# Edits to a nanobody against bacterial KorC

A leucine in a loop near the C-terminus of the bacterial protein KorC offered a hydrophobic contact to both CDR2 and CDR3 of the starting design, a 124-residue nanobody. All structures and binding effects described here were computed, not measured.

Target sequence: MSEANIRLECLRPANDGWEQPTGEEVREALKAAGFTGGQAAKALGLGAKGDRTVRRWIGGDSAIPYAAWALLCDFGNLGQIWKKD

Starting nanobody: DVQLVESGGGLVQPGGSLRLSCAASGFTFSSNIMGWFRQAPGKEREFIGAINTKGTVSYYAVSEKGRFTISRDNSKNTLYLQMNSLRPEDTAVYYCAASKYGRFSDRPEAYKYWGQGTLVTVSS

Co-folded model of the target and the binder:
């Protein structure tokens, strides 16, 4: 069992207090899902250069989009973060 | 017909340990993120932590400082809170709760079913 290394603020609905995860938090979500970067790219439907896209999120060179993050969280059993009232 | 029933509370000395149980019935326990809260006299209900549906990931309030562990047994429809290194400040009524939305939250309004609570008193 992993105690969460992802801030709870990253697990909120869009436009309702959601904070951009850090690259390290993206890496933790991959670990929770059991994905390599390439497996994440495939699961998220990122196409031919998806491995590079995931590496850039982990490295902090670009911000993971909310939708990709939300789906990754679901794969990692971190909840369906998009669900609102 | 939904019930959450906490048990295992009681009087314990500082430094002691206690394990709380929450027995669930009347809903699909294994489909719900579950949380623990507590309420001391004169204070608002305080988030302790929550656990995902499979029991593989849990979140804890920063204030518990690694002393508490949440677990669940879906085959027994039971949620647990293991509390160690108890302090007088941990004296409270402890509540289990089932999440409304399928996401983690530290806010009581994100929870739809609540138990009646079990009292934990930490005193010498």
């Amino acid at each position: 069992m992993s105690e969460a290394n992802i801030r709870l603020e990253c697990l909120r609905p869009a436009n309702d207090g959601w904070e951009q995860p850090t690259g390290e938090e993206v890496r933790e979500a991959l670990k929770a899902a059991g994905f390599t970067g390439g497996q994440a790219a495939k699961a998220l439907g990122l196409g031919a250069k998806g491995d590079r896209t995931v590496r850039r999120w982990i490295g902090g060179d670009s911000a993971i989009p909310y939708a990709a993050w939300a789906l990754l969280c679901d794969f990692g059993n971190l909840g369906q973060i998009w669900k609102k009232d | 017909d939904v019930q959450l029933v906490e048990s295992g509370g009681g009087l314990v000395q500082p430094g002691g340990s206690l394990r709380l149980s929450c027995a669930a019935s009347g809903f699909t326990f294994s489909s719900n993120i579950m949380g623990w809260f507590r309420q001391a006299p004169g204070k608002e209900r305080e988030f302790i932590g929550a656990i995902n549906t499979k029991g593989t990931v849990s979140y804890y309030a920063v204030s518990e400082k690694g002393r508490f562990t949440i677990s669940r047994d879906n085959s027994k429809n039971t949620l647990y809170l293991q509390m160690n290194s108890l302090r007088p400040e941990d004296t409270a009524v402890y509540y289990c709760a089932a999440s409304k939305y399928g996401r983690f939250s530290d806010r009581p309004e994100a929870y739809k079913y609540w138990g009646q609570g079990t009292l934990v008193t930490v005193s010498s």

Numbering runs sequentially along each chain, without an antibody scheme. Each trial edited the incumbent, the best design up to that point.

## Trial 1: S58N + Y59F + R103Y

In the starting binder, Ser58 and Tyr59 (CDR2) and Arg103 (CDR3) hydrogen-bonded to the target backbone at Ala4, Ile6 and Lys83, respectively. The combination was predicted to be affinity-neutral and was not kept. Phe59 and Tyr103 lost their hydrogen bonds but retained much of their packing, while Asn58 added a possibly compensating backbone bond to target Ser2.

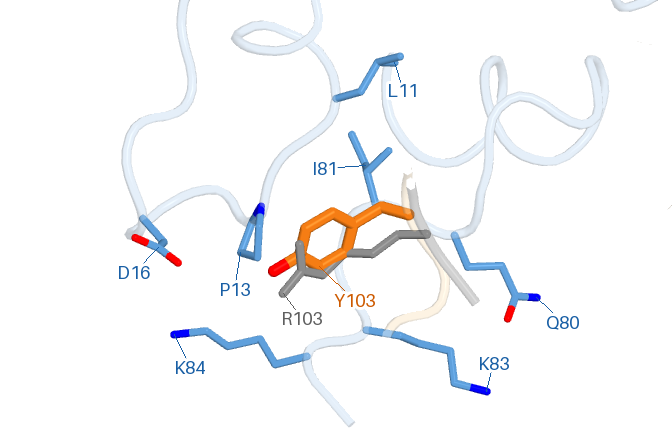
R103Y, with the old side chain gray, the new one orange, and target residues including Pro13, Ile81 and Lys83 blue. Throughout, dashed lines are the polar contacts of just the one model drawn; a bond that most other predictions lack is treated as absent in the text.

## Trial 2: Y59W + G102H

Binder Tyr59 lay against target Ala4, Ile6, Leu8 and Leu11, and CDR3 Gly102 shared a backbone hydrogen bond with target Gln80. After the edits, the modelled binder held the target more loosely than the incumbent did. Those contacts survived, and packing extended to target Leu78 and Gln80, so the contacts did not explain the loss.

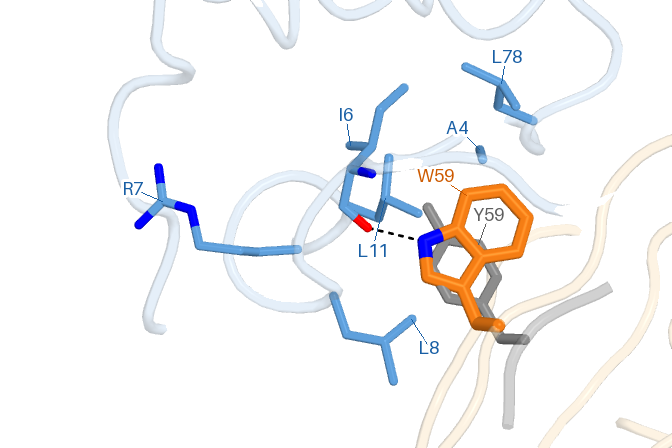
Y59W beside target Ile6, Leu8, Leu11 and Leu78.

## Trial 3: Y59E + Y101E + F104I

Binder Tyr59 and Phe104 both touched target Leu11, while binder Tyr101 met target Lys84 and Asp85. The variant's computed affinity was far lower than the incumbent's. No reliable binding geometry emerged. Placing glutamates beside a hydrophobic patch and an aspartate may have been costly.

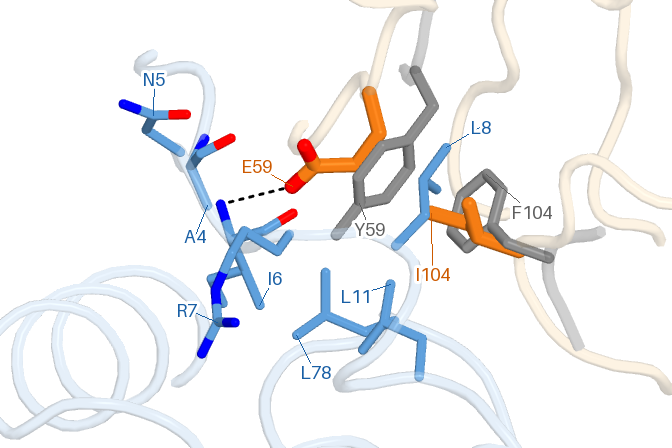
Y59E + F104I with target Leu8, Leu11 and Leu78.

## Trial 4: T56N + S58V

The backbones of CDR2 Thr56 and Ser58 paired with target Ser2 and Ala4. The edits were affinity-neutral in the prediction, and the starting design stayed. Asn56 only grazed target Ser2, but Val58 took over that backbone bond, suggesting an adaptable pairing with the target's N-terminus.

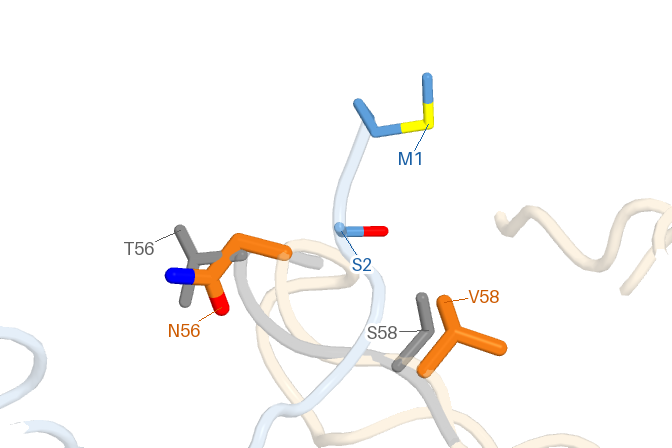
T56N + S58V near target Met1 and Ser2.

## Trial 5: V57Y + S58A + K112R

Binder Val57 rested on target Leu78, binder Ser58 bonded to target Ala4, and CDR3 Lys112 had no stable partner. The edited binder was predicted to hold on more tightly and became the incumbent. Tyr57 spanned target Ser2 and Leu78, whereas Ala58 and Arg112 made no lasting contact. The larger ring may have helped, although its effect was not isolated.

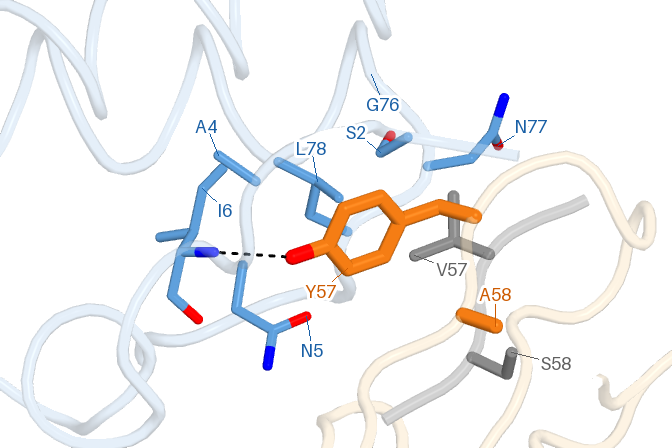
V57Y + S58A beside target Ser2, Ala4 and Leu78.

## Trial 6: N32R + F104L

CDR1 Asn32 lacked a regular target contact, and CDR3 Phe104 had lain against target Leu11 and Leu78. Predicted affinity was higher than the incumbent's, and both edits were carried forward. Arg32 stayed unengaged, while Leu104 formed a backbone hydrogen bond with target Leu78. Binder Asn52 and Thr56 gained bonds to the backbones of target Gly76 and Ala32, so the smaller side chain at 104 perhaps let CDR2 settle differently.

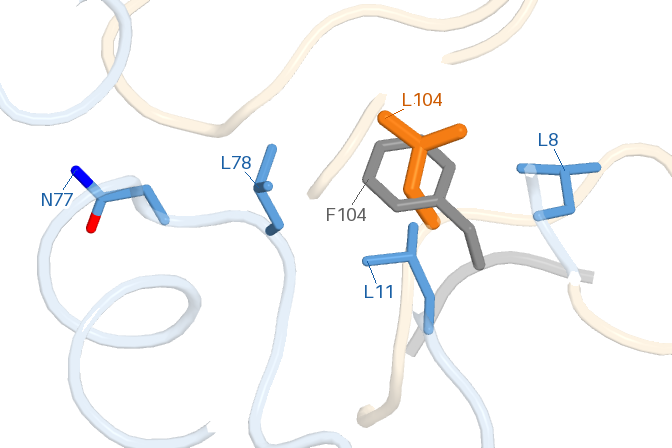
F104L beside target Leu8, Leu11 and Leu78.

## Trial 7: Y57N + R103Y + L104M

Binder Tyr57 now bonded to the backbone of target Ile6 and touched target Glu28, Ala32 and Leu78. Binder Arg103 formed a salt bridge with target Asp85, and Leu104 paired with target Leu78. The combination was predicted to be strongly affinity-reducing. The binder could not be placed with confidence, plausibly because both loops lost anchors at once.

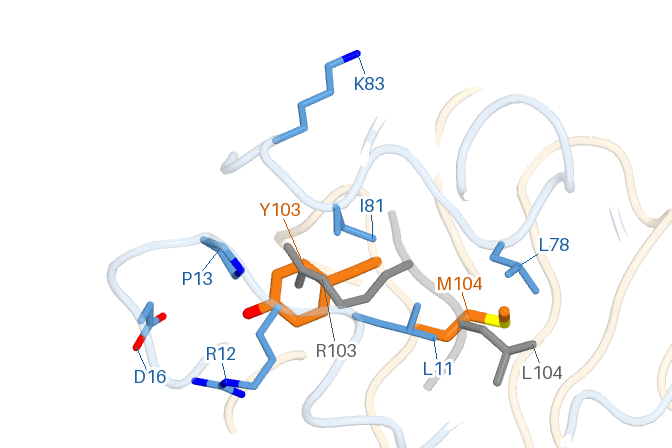
R103Y + L104M with target Leu11, Pro13, Leu78 and Ile81.

## Trial 8: Y57V + S99V

Binder Tyr57 sat among target Ile6, Glu28, Ala32 and Leu78, while CDR3 Ser99 had no persistent contact. After the edits, the modelled hold was far looser than the incumbent's. Val57 reached only target Ala4 and Leu78, and the binder moved, losing its bonds to target Gly76 and Ala32. Valine was probably too short to maintain that arrangement.

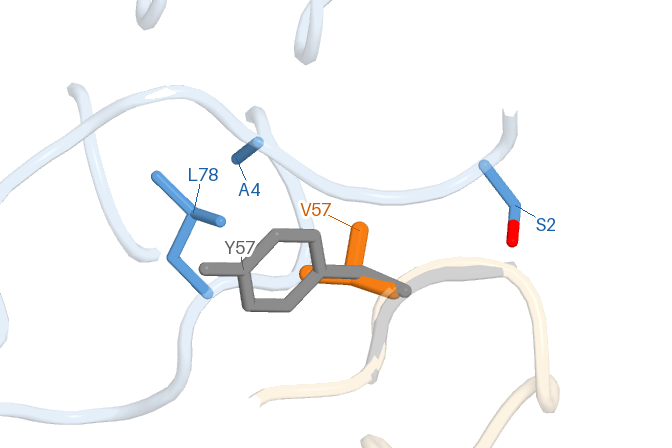
Y57V near target Ala4 and Leu78, with the old binder laid onto the new pose.

## Trial 9: Y101H + P108V

Neither Tyr101 nor Pro108, both in CDR3, consistently touched the target in the incumbent. The variant's computed affinity was higher, and it became the new incumbent. His101 and Val108 also lacked steady partners, and binder Thr53 lost a hydrogen bond to target Asn77. The contacts left the gain unexplained.

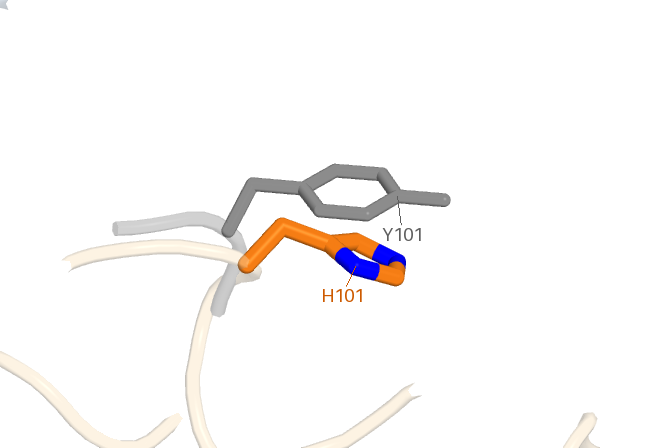
Y101H, with no target residue close enough to be drawn.

## Trial 10: R103Y + L104F + V108P

Binder Arg103 bonded to the target backbone at Leu11, Ile81 and Lys83 and paired with target Asp85. Binder Leu104 bonded to target Leu78, and Val108 had no steady partner. The edits were predicted to be affinity-reducing. In a displaced complex, Tyr103 and Phe104 offered packing without those polar interactions, which was probably a poor exchange.

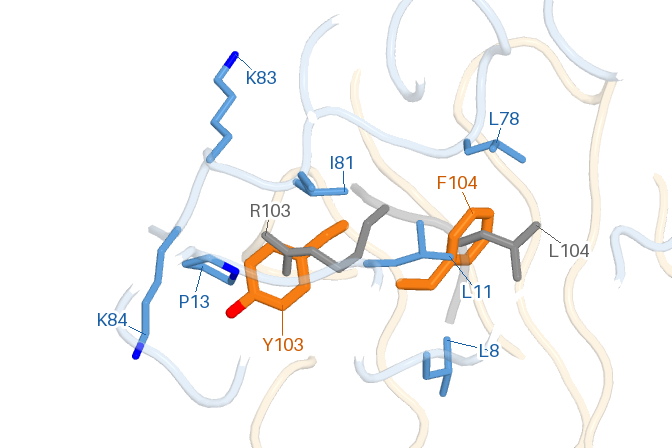
R103Y + L104F beside target Pro13, Leu78, Ile81 and Lys83.

## Trial 11: T56S + G102L

Binder Thr56 touched and hydrogen-bonded to target Ala32, and binder Gly102 brushed target Gly79. The edited binder was expected to hold on far more loosely than the incumbent. Ser56 preserved both interactions and Leu102 gained a backbone bond to Gly79, but binder Arg103 lost its packing against target Leu11 and Pro13. Replacing the flexible glycine may have disturbed the adjacent arginine.

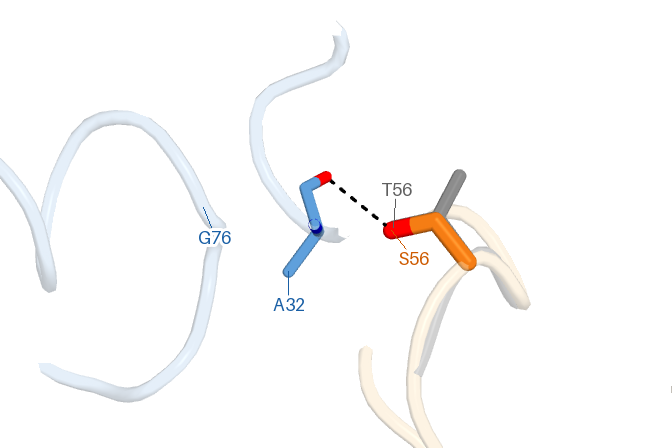
T56S beside target Ala32 and Gly76.

## Trial 12: Y57F + R103Y + L104F

Binder Tyr57, Arg103 and Leu104 each hydrogen-bonded to the target backbone. Modelled affinity was lower than the incumbent's. The binder shifted, and all three replacements made packing contacts only. New bonds from binder His101 and Gly102 to target Asp85 and Gln80 may have softened the loss.

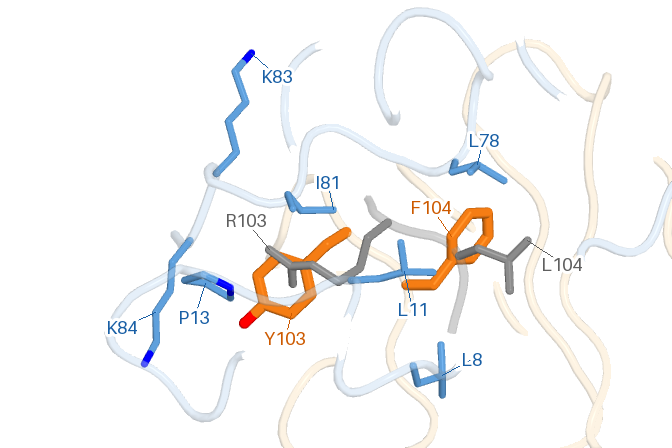
R103Y + L104F near target Pro13, Leu78, Ile81 and Lys84.

## Trial 13: Y57P + R107Q

Binder Tyr57 bonded to target Ile6, while CDR3 Arg107 formed a salt bridge with target Asp85 despite lying near the positive target Arg12. The pair was strongly affinity-reducing in the prediction. No dependable complex was obtained. Proline lacks both the phenol group and a backbone NH, and glutamine lacks the charge, so either edit could have contributed.

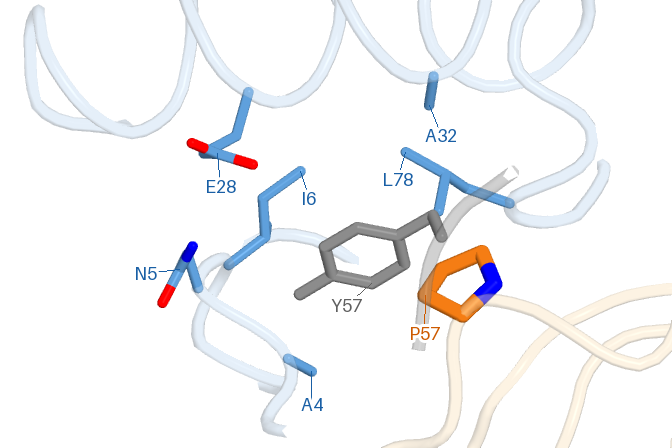
Y57P with target Ile6, Ala32 and Leu78.

## Trial 14: I33A + Y57V

CDR1 Ile33 lightly touched target Asn77 and Leu78, and binder Tyr57 bridged target Ile6, Ala32 and Leu78. After the edits, the predicted hold was far looser than the incumbent's. Ala33 lost contact, and Val57 met only target Ala4 in a repositioned complex. The bonds to target Gly76 and Ala32 disappeared as in trial 8, consistent with Tyr57 supporting them.

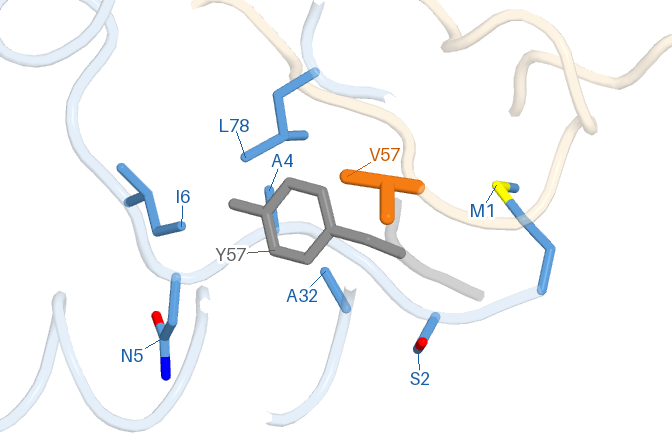
Y57V near target Ala4, Ile6, Ala32 and Leu78.

## Trial 15: I33G + R103H

Binder Ile33 skimmed target Asn77 and Leu78, and binder Arg103 linked target Leu11 and Pro13 with the target's C-terminal tail. Computed affinity was far below the incumbent's. Gly33 had no stable contact, and His103 merely rested against target Gly79 and Ile81. Shorter and mostly uncharged, histidine seemed unable to reproduce the arginine's polar network.

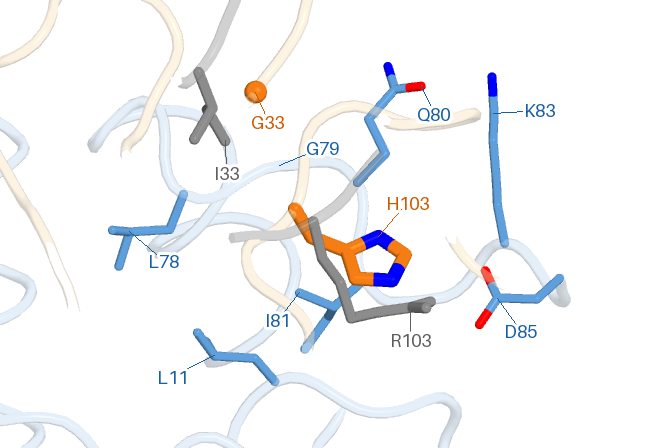
I33G + R103H with target Leu78, Gly79, Ile81 and Asp85.

## Trial 16: Y57F + A58S + L104F

Binder Tyr57 and Leu104 bonded to target Ile6 and Leu78, and binder Ala58 grazed target Asn5. The combination was predicted to be strongly affinity-reducing. Both bonds vanished as the binder moved, although Ser58 paired with target Ser2. Phe57 still touched target Leu78, suggesting that a ring without the hydroxyl was insufficient, but the accompanying edits confounded that reading.

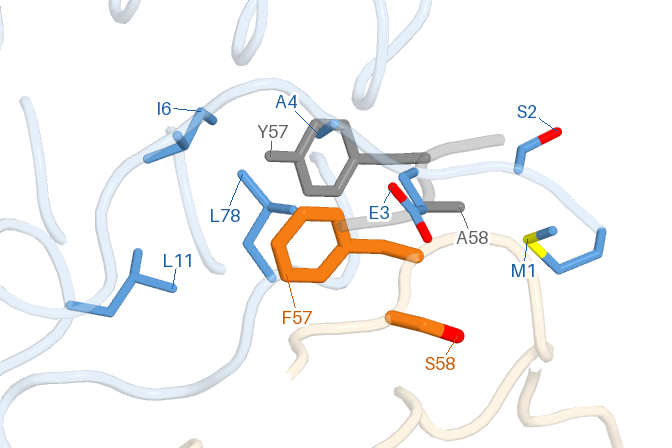
Y57F + A58S beside target Ser2, Ala4, Ile6 and Leu78.

## Trial 17: I33A + Y57V + G102L

Binder Ile33 and Gly102 made marginal contacts along target Asn77 to Gly79, while binder Tyr57 engaged target Ile6, Ala32 and Leu78. The modelled variant held on far more loosely than the incumbent. In an altered pose, Ala33 was unengaged, Val57 retained only target Leu78, and Leu102 touched target Gln80. That added packing apparently could not offset the lost CDR2 bonds.

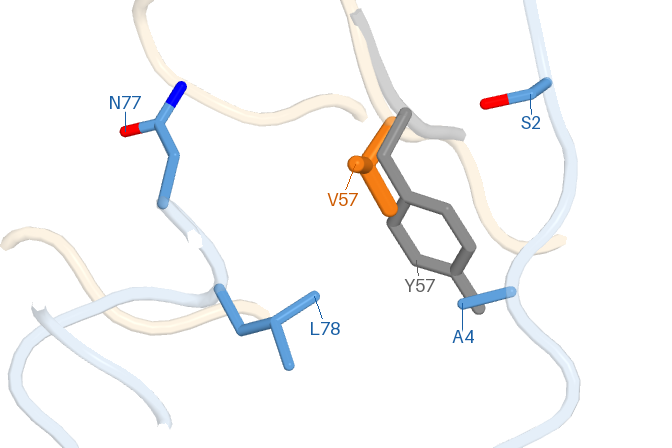
Y57V near target Asn77 and Leu78, with the old binder laid onto the new pose.

## Trial 18: R103E + D106P

Binder Arg103 paired with target Asp85, and CDR3 Asp106 lay against target Leu8. Predicted affinity was far lower than the incumbent's. Pro106 kept its contact, whereas Glu103 lost the arginine's interactions and brought a negative charge near Asp85. Charge reversal was therefore the likelier cause.

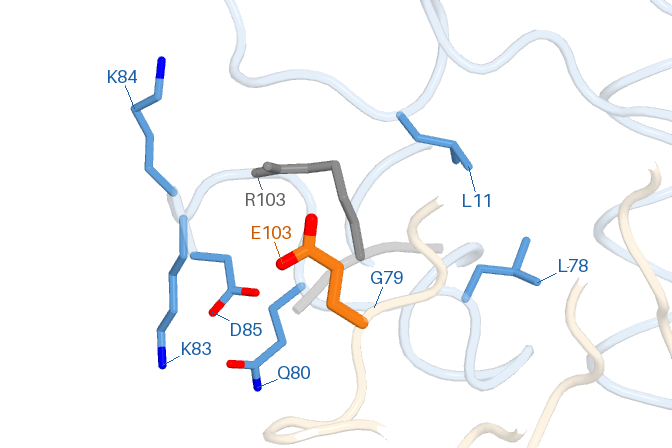
R103E near target Leu11, Lys83 and Asp85.

## Trial 19: L104F + E109S + A110G

Binder Leu104 shared a backbone bond with target Leu78, while CDR3 Glu109 and Ala110 had no regular partners. The edits were computed to be strongly affinity-reducing. Phe104 touched Leu78 without that bond, Ser109 brushed target Asp85, and CDR2 lost its bonds to target Gly76 and Ala32. Every return to Phe104 had coincided with a shifted binder, suggesting that the ring favored another placement.

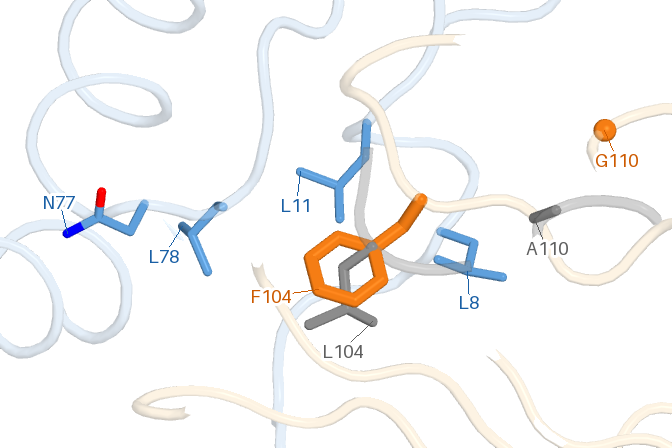
L104F + A110G with target Leu8, Leu11 and Leu78.

## The final design: N32R + V57Y + S58A + Y101H + F104L + P108V + K112R

The best design came from trial 9 and also carried the edits of trials 5 and 6. It was predicted to bind far better than the starting nanobody, with a confidently modelled interface.

Final sequence: DVQLVESGGGLVQPGGSLRLSCAASGFTFSSRIMGWFRQAPGKEREFIGAINTKGTYAYYAVSEKGRFTISRDNSKNTLYLQMNSLRPEDTAVYYCAASKHGRLSDRVEAYRYWGQGTLVTVSS

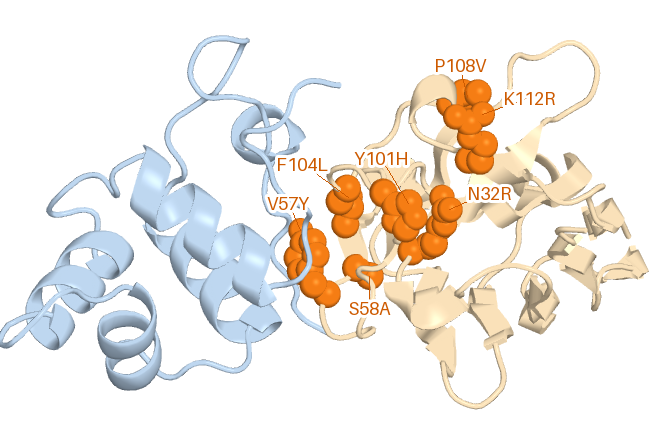
The whole final complex, with the target pale blue, the binder pale orange, and side chains that differ from the start as orange spheres.

## What the predictions favored against KorC

The predictions favored a binder that combined hydrophobic packing with hydrogen bonds to KorC's exposed backbone. Every trial combined edits, so the preferences at individual positions remained inferences.

In CDR2, position 57 was best served by tyrosine, which covered target Ile6, Ala32 and Leu78 and bonded to the Ile6 backbone. Small polar residues at binder positions 52 and 56 reached the backbones of target Gly76 and Ala32, and the aromatic Tyr59 lay over target Asn5, Ile6 and Leu8.

In CDR3, the favored run was Gly102, Arg103 and Leu104. The long, positive arginine bonded to the backbones of target Leu11, Ile81 and Lys83 and, along with binder Arg107, paired with target Asp85. Tyrosine at 103 was tolerated only in the starting design, before that network had formed. Leucine at 104 went with a backbone bond to target Leu78.

Once this arrangement was in place, the predictions disfavored variants with a shorter or hydroxyl-free residue at binder position 57, a trimmed side chain at 33, bulk at 102, phenylalanine at 104, or an aromatic or acidic replacement for Arg103.